Q: The target is a polyketide cyclase from Actinomycetota: MDRCISAFVTIVTAVALAEMPGDARKEDRNMVETAGTTSIDIKVSSDAVYAILTDLTRISELSPECYKAEWEDDSAGPAVGATFRGYNQNGGQKWDMGCVVVAADPGKEWAFEVPADDGRGTTWRYEIESTDNGCRVTESFDAPILDGEFFQKMNRHKLLLENIDRTLLNLKAVAEA

The starting antibody Fv is: VH: EVQLVESGGGLVQPKGSLKLSCAASGFTFSIYFMNWVRQAPGKGLEWVARILRKKYDYVTYYADSVKDRFTISRDDSQSMLYLQMNNLKTEDTAMYYCVRGSFFYWGQGTSVTVSS VL: DIQMTQSPASLSASVGETVTITCRASGNINFFLAWFQQKQGKSPQLLVYNANYLEDGVPSRFSGSGSGTQYSLKINSLQPEDFGSYYCQHSYSARPTFGGGTKLEIK

Computed backbone of the complex, before any changes:
Amino acid sequence: MDRCISAFVTIVTAVALAEMPGDARKEDRNMVETAGTTSIDIKVSSDAVYAILTDLTRISELSPECYKAEWEDDSAGPAVGATFRGYNQNGGQKWDMGCVVVAADPGKEWAFEVPADDGRGTTWRYEIESTDNGCRVTESFDAPILDGEFFQKMNRHKLLLENIDRTLLNLKAVAEA
Amino acid sequence: EVQLVESGGGLVQPKGSLKLSCAASGFTFSIYFMNWVRQAPGKGLEWVARILRKKYDYVTYYADSVKDRFTISRDDSQSMLYLQMNNLKTEDTAMYYCVRGSFFYWGQGTSVTVSS
Amino acid sequence: DIQMTQSPASLSASVGETVTITCRASGNINFFLAWFQQKQGKSPQLLVYNANYLEDGVPSRFSGSGSGTQYSLKINSLQPEDFGSYYCQHSYSARPTFGGGTKLEIK
């Protein structure tokens, strides 16, 4: 059973790896990747999806690993600079992580970061675009200071790809209910 | 097979300079973080410096003990890692290891002695 | 920076015994913990990554455990080839650090 290391660092698949002439094999690039993205179409408004994403009391309906999230101190909801703590569980292990909101643009963007000393912490981002029949939600992540080989040895990249596909499917189900 | 071969160590006087090299082979060098780790005689391991891959702008990190004196750099086209060491002190005397980002693979080391 | 406090600094044990080495981090490292073995005159070799995953080729008598700030390496049924030094190391941040080491001597 895979052990999760980061709260809310449930990270999504990238198909960003293209074959590169003369430098890196596709298999080598997959071993070191710590970034990813995925998208889904949802048949409700972008504002409704944003409201669900930013309601931390609903995180357990969305995330396979995060069973609780709560605003810290006197932070007052989804605003840039607000802090919250995510509580995660996988395979009998529990851990928690502090996060800082880095984008909170209603109906357009929701993003947060697990802080690092140099400001290059792991970032989770939801981008929401209105469509004729609702919206398209893109979830992405980038973990610039985490070692990709270590990440891949744990099968963590694959697991996170699967988890965020599930997260977006759950979001769709909740939103369209 | 992954290979990391350090060179450039030797005897140097205090306040002197030395540049270490590490030739990498058997893997796609350009997509890994790289480190230098040192070990003073009879002492434990000390991480010295790290350099990220091109995707992350080759950002560098240093241990406080070497910051502003040492510079880590890389040449992805030649699969080479470097450590420029300036203003050397006797406490910099150590075996210096070239280490791949995950610490799964270590070179054999090159010895640096800083002595009057 | 997160500091690693490793104990004991040295340890003697007989073949067949079970030993435990511990590491404490000055802050939560969320399983970003590795264990290394270094035999005299050789480079360190990775034994355990992410607190409790064994590197390929490492005998199953080695095991890692722990969470948060407290981690352990256990060696069951100690063998002559296990003699050497052991180091813990966190990789939770961009600036990894090592514990002070444990010298294991086999009688």

Every structure here, and every gain, loss or lack of change, is computed rather than measured.

Numbering sequentially along each chain, with H: for heavy, L: for light and no prefix for the target, what do L:N30->I and L:F32->Y do?

A: The modelled interface improves, making this variant the current lead. In CDR-L1, L:N30 only grazes W95, D96 and M97, whereas isoleucine rests against W95 and M97, plausibly a better match for those nonpolar side chains. L:Y32 keeps the phenylalanine's contact with L146 and trades I5 for F150. Neither replacement can be credited separately.

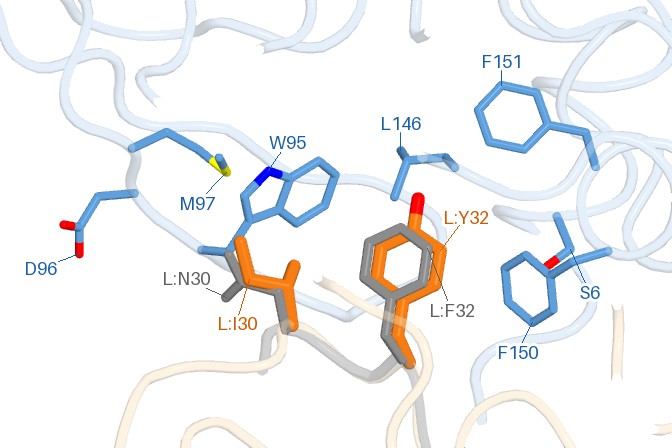
L:N30->I and L:F32->Y near W95, M97, L146 and F150, with old side chains gray, new ones orange and target residues blue. Each close-up shows one of several predicted models, with close polar atoms joined by dashes; only those that persist from model to model count as bonds in the text.

Q: What about L:I30->N with L:Y32->L?

A: That scores below the current lead. Asparagine again only brushes W95 and M97, while leucine keeps F150 and reaches A7 but loses L146. The antibody shifts, and H:R53 loses its salt bridge to E33. Either replacement could be responsible.

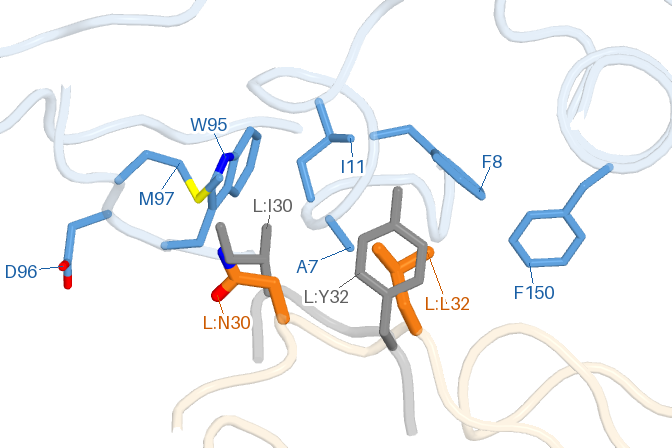
L:I30->N and L:Y32->L with A7, W95, M97 and F150.

Q: And H:R100->Y?

A: It is predicted to be very harmful. H:R100, in CDR-H3, forms a salt bridge with E149, and with tyrosine the complex has no reliable predicted arrangement. A neutral ring cannot supply that charge pairing, which probably helps anchor the loop.

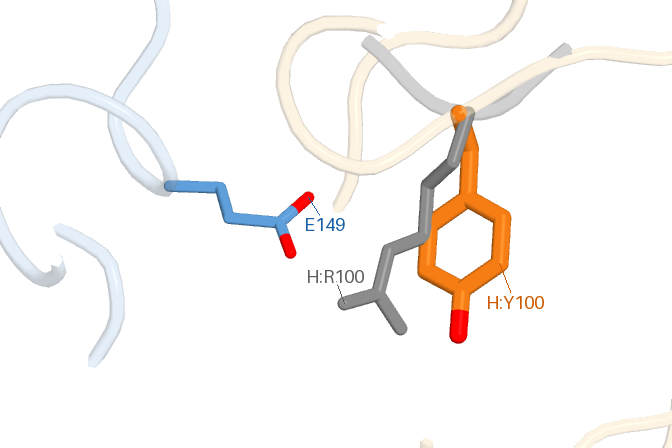
H:R100->Y beside E149, with the variant laid onto the earlier design's pose.

Q: How does L:N50->I fare?

A: It is predicted to be harmless but no real help, so the current lead stays. Either side chain at this CDR-L2 position lies against F150 and M154. H:F104 gains contact with F150, but the extra hydrophobicity brings no evident benefit.

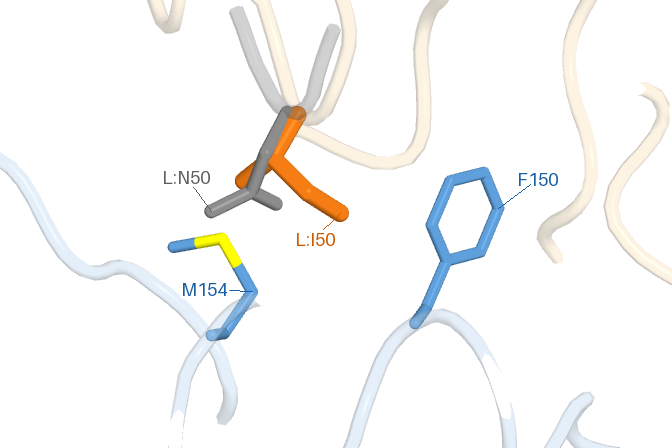
L:N50->I beside F150 and M154.

Q: What happens with L:I30->R?

A: The variant is predicted to bind much more weakly, and its placement on the target becomes uncertain. Isoleucine sits against W95 and M97, and a long, charged arginine probably suits that nonpolar patch poorly.

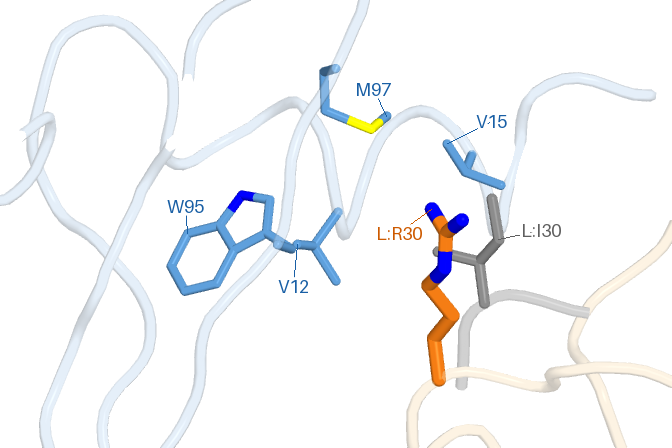
L:I30->R with V12, V15, W95 and M97.

Q: What does L:Y92->F do?

A: It is predicted to boost binding and joins the current lead. In CDR-L3, the tyrosine only skims M97, V114, I145 and L146, while phenylalanine settles against M97. Removing the hydroxyl may let the ring fit these nonpolar surroundings better. L:F31 also gains contact with W95, although H:F33 loses L146 and H:Y56 loses its packing with D142.

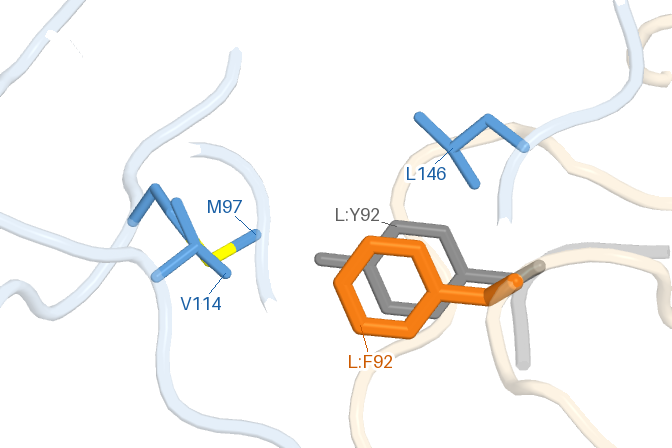
L:Y92->F among M97, V114 and L146.

Q: And L:F92->W together with L:A94->M?

A: The modelled interface deteriorates sharply, leaving no dependable binding geometry. In the current lead, L:F92 meets M97 and L:A94 meets I145. Both replacements add bulk, so crowding is plausible, but it cannot be pinned on either.

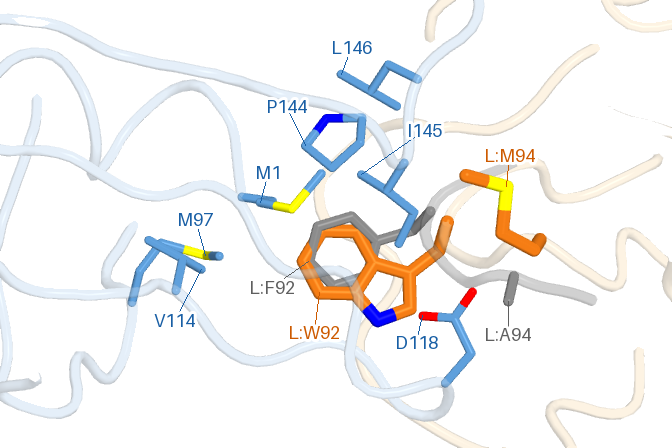
L:F92->W and L:A94->M near M97, V114, I145 and L146.

Q: How about H:I31->N with H:R50->Y?

A: This pair scores far below the current lead and cannot be placed convincingly. H:I31, in CDR-H1, lies against R29 and V32, while H:R50, in CDR-H2, only grazes I145 and D147. Losing a nonpolar contact or a positive charge near D147 might matter, but the effects are not separable.

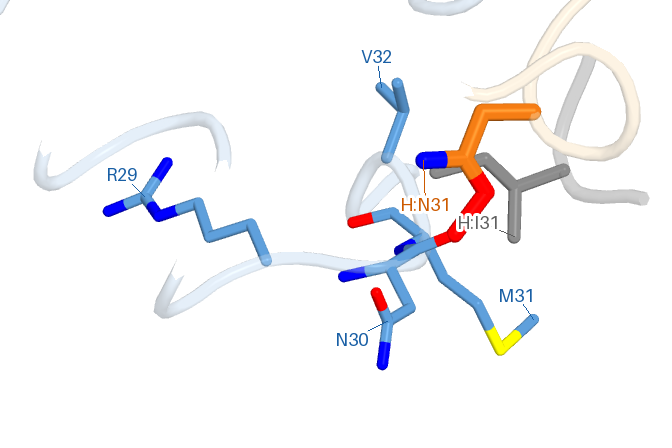
H:I31->N with R29, N30, M31 and V32.

Q: What comes of L:S93->Y?

A: Predicted binding is about unchanged, and the replacement is not kept. Like serine, tyrosine at this CDR-L3 position makes only glancing contact with I145, so the ring finds little to hold. H:F33 regains L146 without a clear payoff.

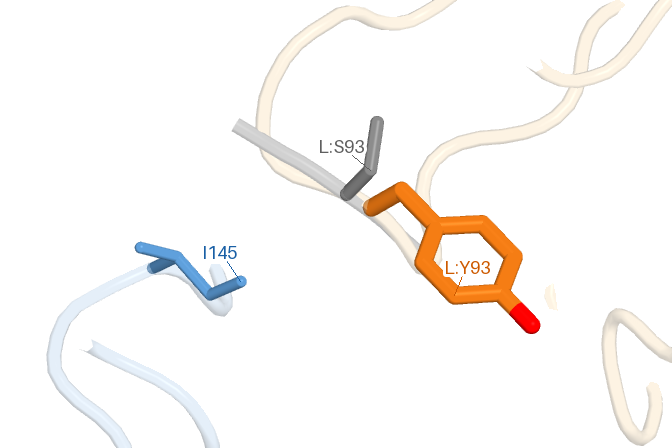
L:S93->Y beside I145.

Q: And H:F33->N combined with L:S93->Y?

A: Together they are predicted to be helpful, and both enter the current lead. H:F33, in CDR-H1, lies against I145, whereas asparagine hydrogen-bonds to the backbone of P144 and I145. A small amide suits a loop with accessible backbone groups. The antibody shifts: L:Y93 meets P115, H:L52 meets I145, H:Y32 moves from V32 to M31, and H:R53 swaps its E33 salt bridge for a hydrogen bond to T34. Since L:S93->Y alone is neutral, H:F33->N appears to drive the gain, though it may need the tyrosine.

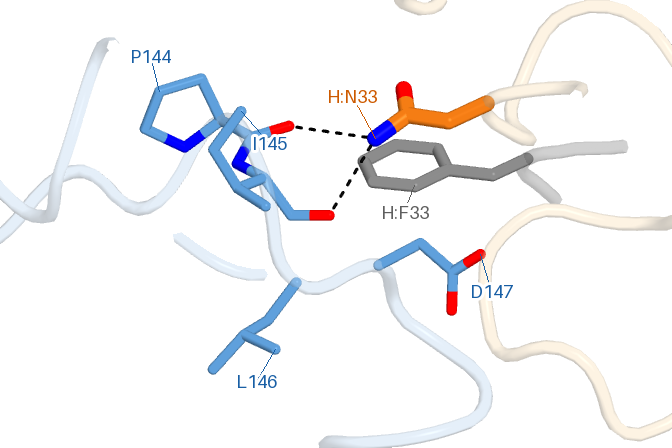
H:F33->N beside P144, I145, L146 and D147.

Q: What about H:Y56->L with H:F104->W?

A: They are predicted to diminish binding greatly. H:Y56, in CDR-H2, hydrogen-bonds to D142 and nestles against D142 and P144, but leucine retains only P144. In CDR-H3, H:W104 keeps K153 and exchanges E149 for F150. The antibody moves and H:N33 loses its hydrogen bonds to the target backbone, so the damage seems to spread beyond the replaced sites.

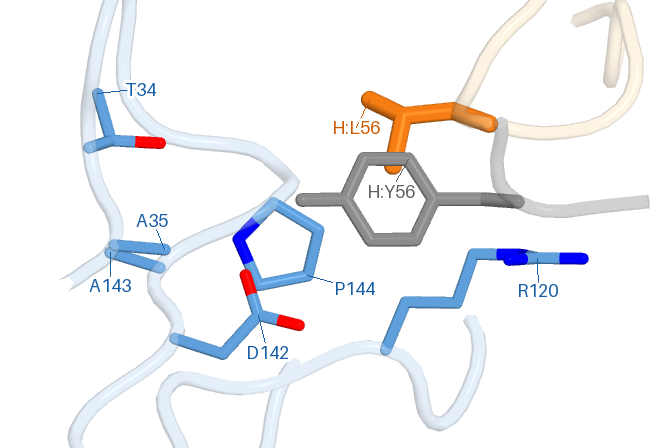
H:Y56->L with T34, R120, D142 and P144.

Q: How do H:R100->I and L:F31->Y fare?

A: The variant scores far below the current lead, with no trustworthy placement. Isoleucine cannot form the E149 salt bridge, and tyrosine adds a hydroxyl to a CDR-L1 ring that touches Q93. The lost charge is the likelier cause, given H:R100->Y, but L:F31->Y may contribute.

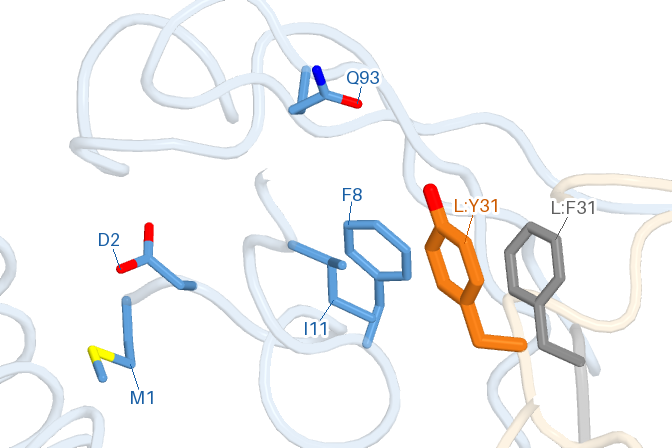
L:F31->Y with M1, F8, I11 and Q93.

Q: What does H:Y56->W do?

A: It is predicted to bind more weakly. Tryptophan still covers D142 and P144 and also reaches A35, but the hydrogen bond to D142 disappears. So do the bonds from H:N33 to I145 and from H:R53 to T34. More ring surface apparently does not make up for them.

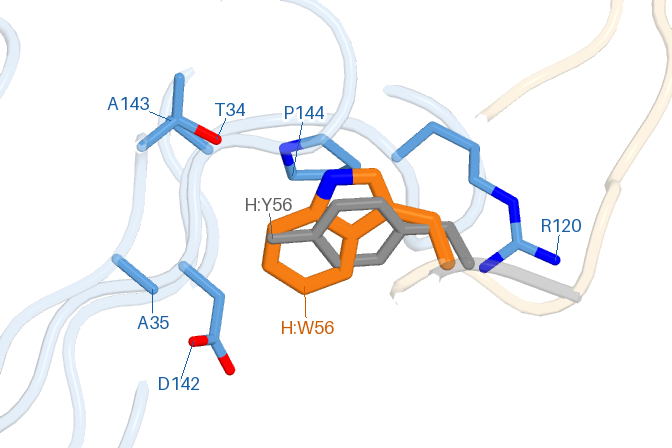
H:Y56->W with T34, A35, D142 and P144.

Q: And H:Y56->F with H:R100->L?

A: The modelled interface deteriorates markedly. The antibody shifts, with H:F56 touching R120, D142, A143 and P144 and hydrogen-bonding through its backbone to R120. However, it has no hydroxyl for D142, and H:L100 merely brushes E149 where arginine forms a salt bridge. Both losses may count.

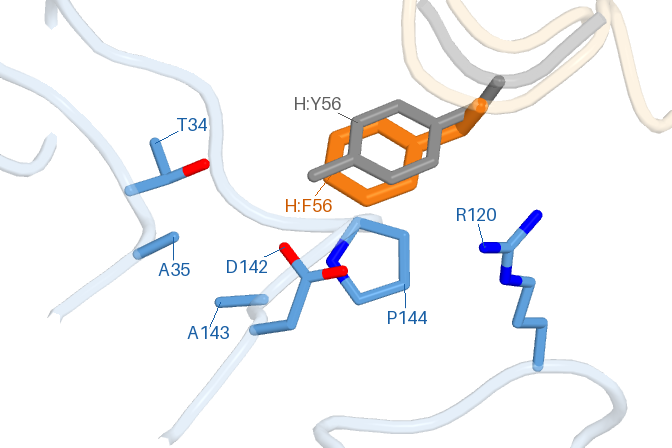
H:Y56->F with R120, D142, A143 and P144.

Q: What happens with H:L52->H and L:Y53->R?

A: They are predicted to be very harmful. In CDR-H2, H:L52 rests against I145, but histidine finds no lasting target contact. In CDR-L2, arginine keeps the tyrosine's contact with M154. The antibody shifts and H:N33 loses its bonds to P144 and I145. That suggests trouble around the histidine, without clearing the arginine.

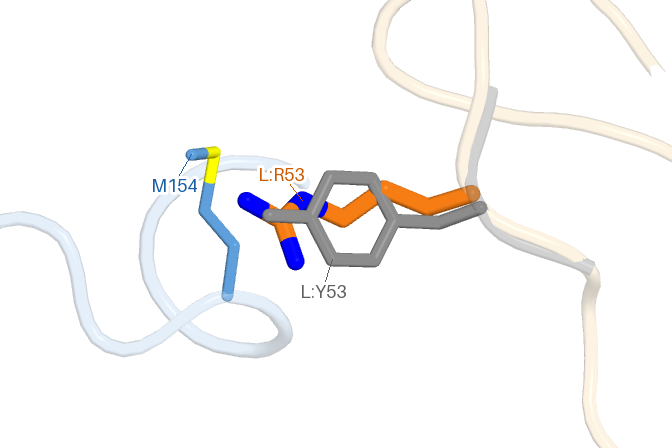
L:Y53->R beside M154, with the old binder laid onto the new pose.

Q: What about H:Y56->L on its own?

A: It scores far below the current lead. Leucine again keeps P144 but loses D142, and the antibody shifts, separating H:N33 from the target backbone and H:Y32 from M31. This replacement is thus enough for a large predicted loss without H:F104->W. Tyrosine's ring and hydroxyl probably help hold the neighbouring contacts in place.

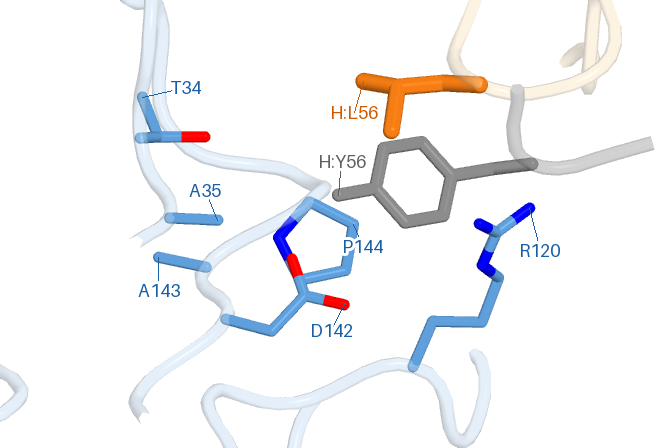
H:Y56->L near A35, D142, A143 and P144.

Q: Which design is best overall?

A: The one carrying H:F33->N, L:N30->I, L:F32->Y, L:Y92->F and L:S93->Y. It has a confidently modelled interface and is predicted to bind far more tightly than the start.

Its sequence is: VH: EVQLVESGGGLVQPKGSLKLSCAASGFTFSIYNMNWVRQAPGKGLEWVARILRKKYDYVTYYADSVKDRFTISRDDSQSMLYLQMNNLKTEDTAMYYCVRGSFFYWGQGTSVTVSS VL: DIQMTQSPASLSASVGETVTITCRASGNIIFYLAWFQQKQGKSPQLLVYNANYLEDGVPSRFSGSGSGTQYSLKINSLQPEDFGSYYCQHSFYARPTFGGGTKLEIK

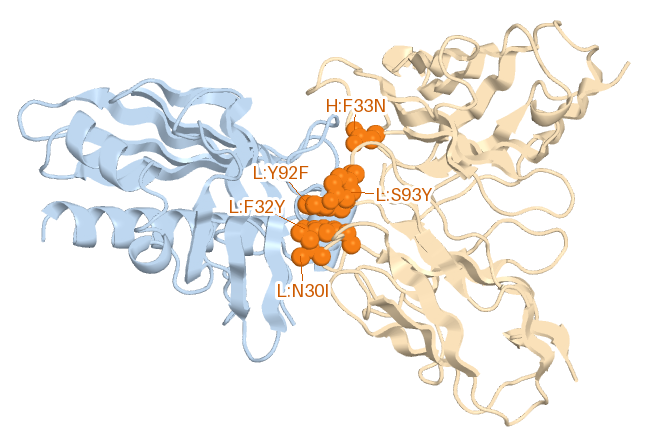
The whole final complex, with the target pale blue, the binder pale orange and side chains that differ from the start as orange spheres.

Q: What does this target want from a binder?

A: The predictions favor precise polar contacts flanked by well-fitted nonpolar ones. Along D142 to I145, they favor tyrosine at H:56 to bond with D142, asparagine at H:33 to bond with the backbone, and leucine at H:52 against I145. E149 calls for a positive partner at H:100, since every variant lacking that arginine scores far lower.

On the light chain, they favor nonpolar L:I30 and L:F92 around W95 and M97, with L:Y32 against L146 and F150 and hydrogen-bonded to R156. Salt bridges from L:E55 and L:D56 to K153, and from H:K55 to E33, also feature in the final interface, though their importance is untested. L:50 tolerates asparagine or isoleucine, and L:93 serine or tyrosine, at least before H:33 changes.

The predictions argue against arginine at L:30, enlarging L:92 and L:94 together, removing the charge at H:100, and giving up the hydrogen bond to D142, even for a larger ring.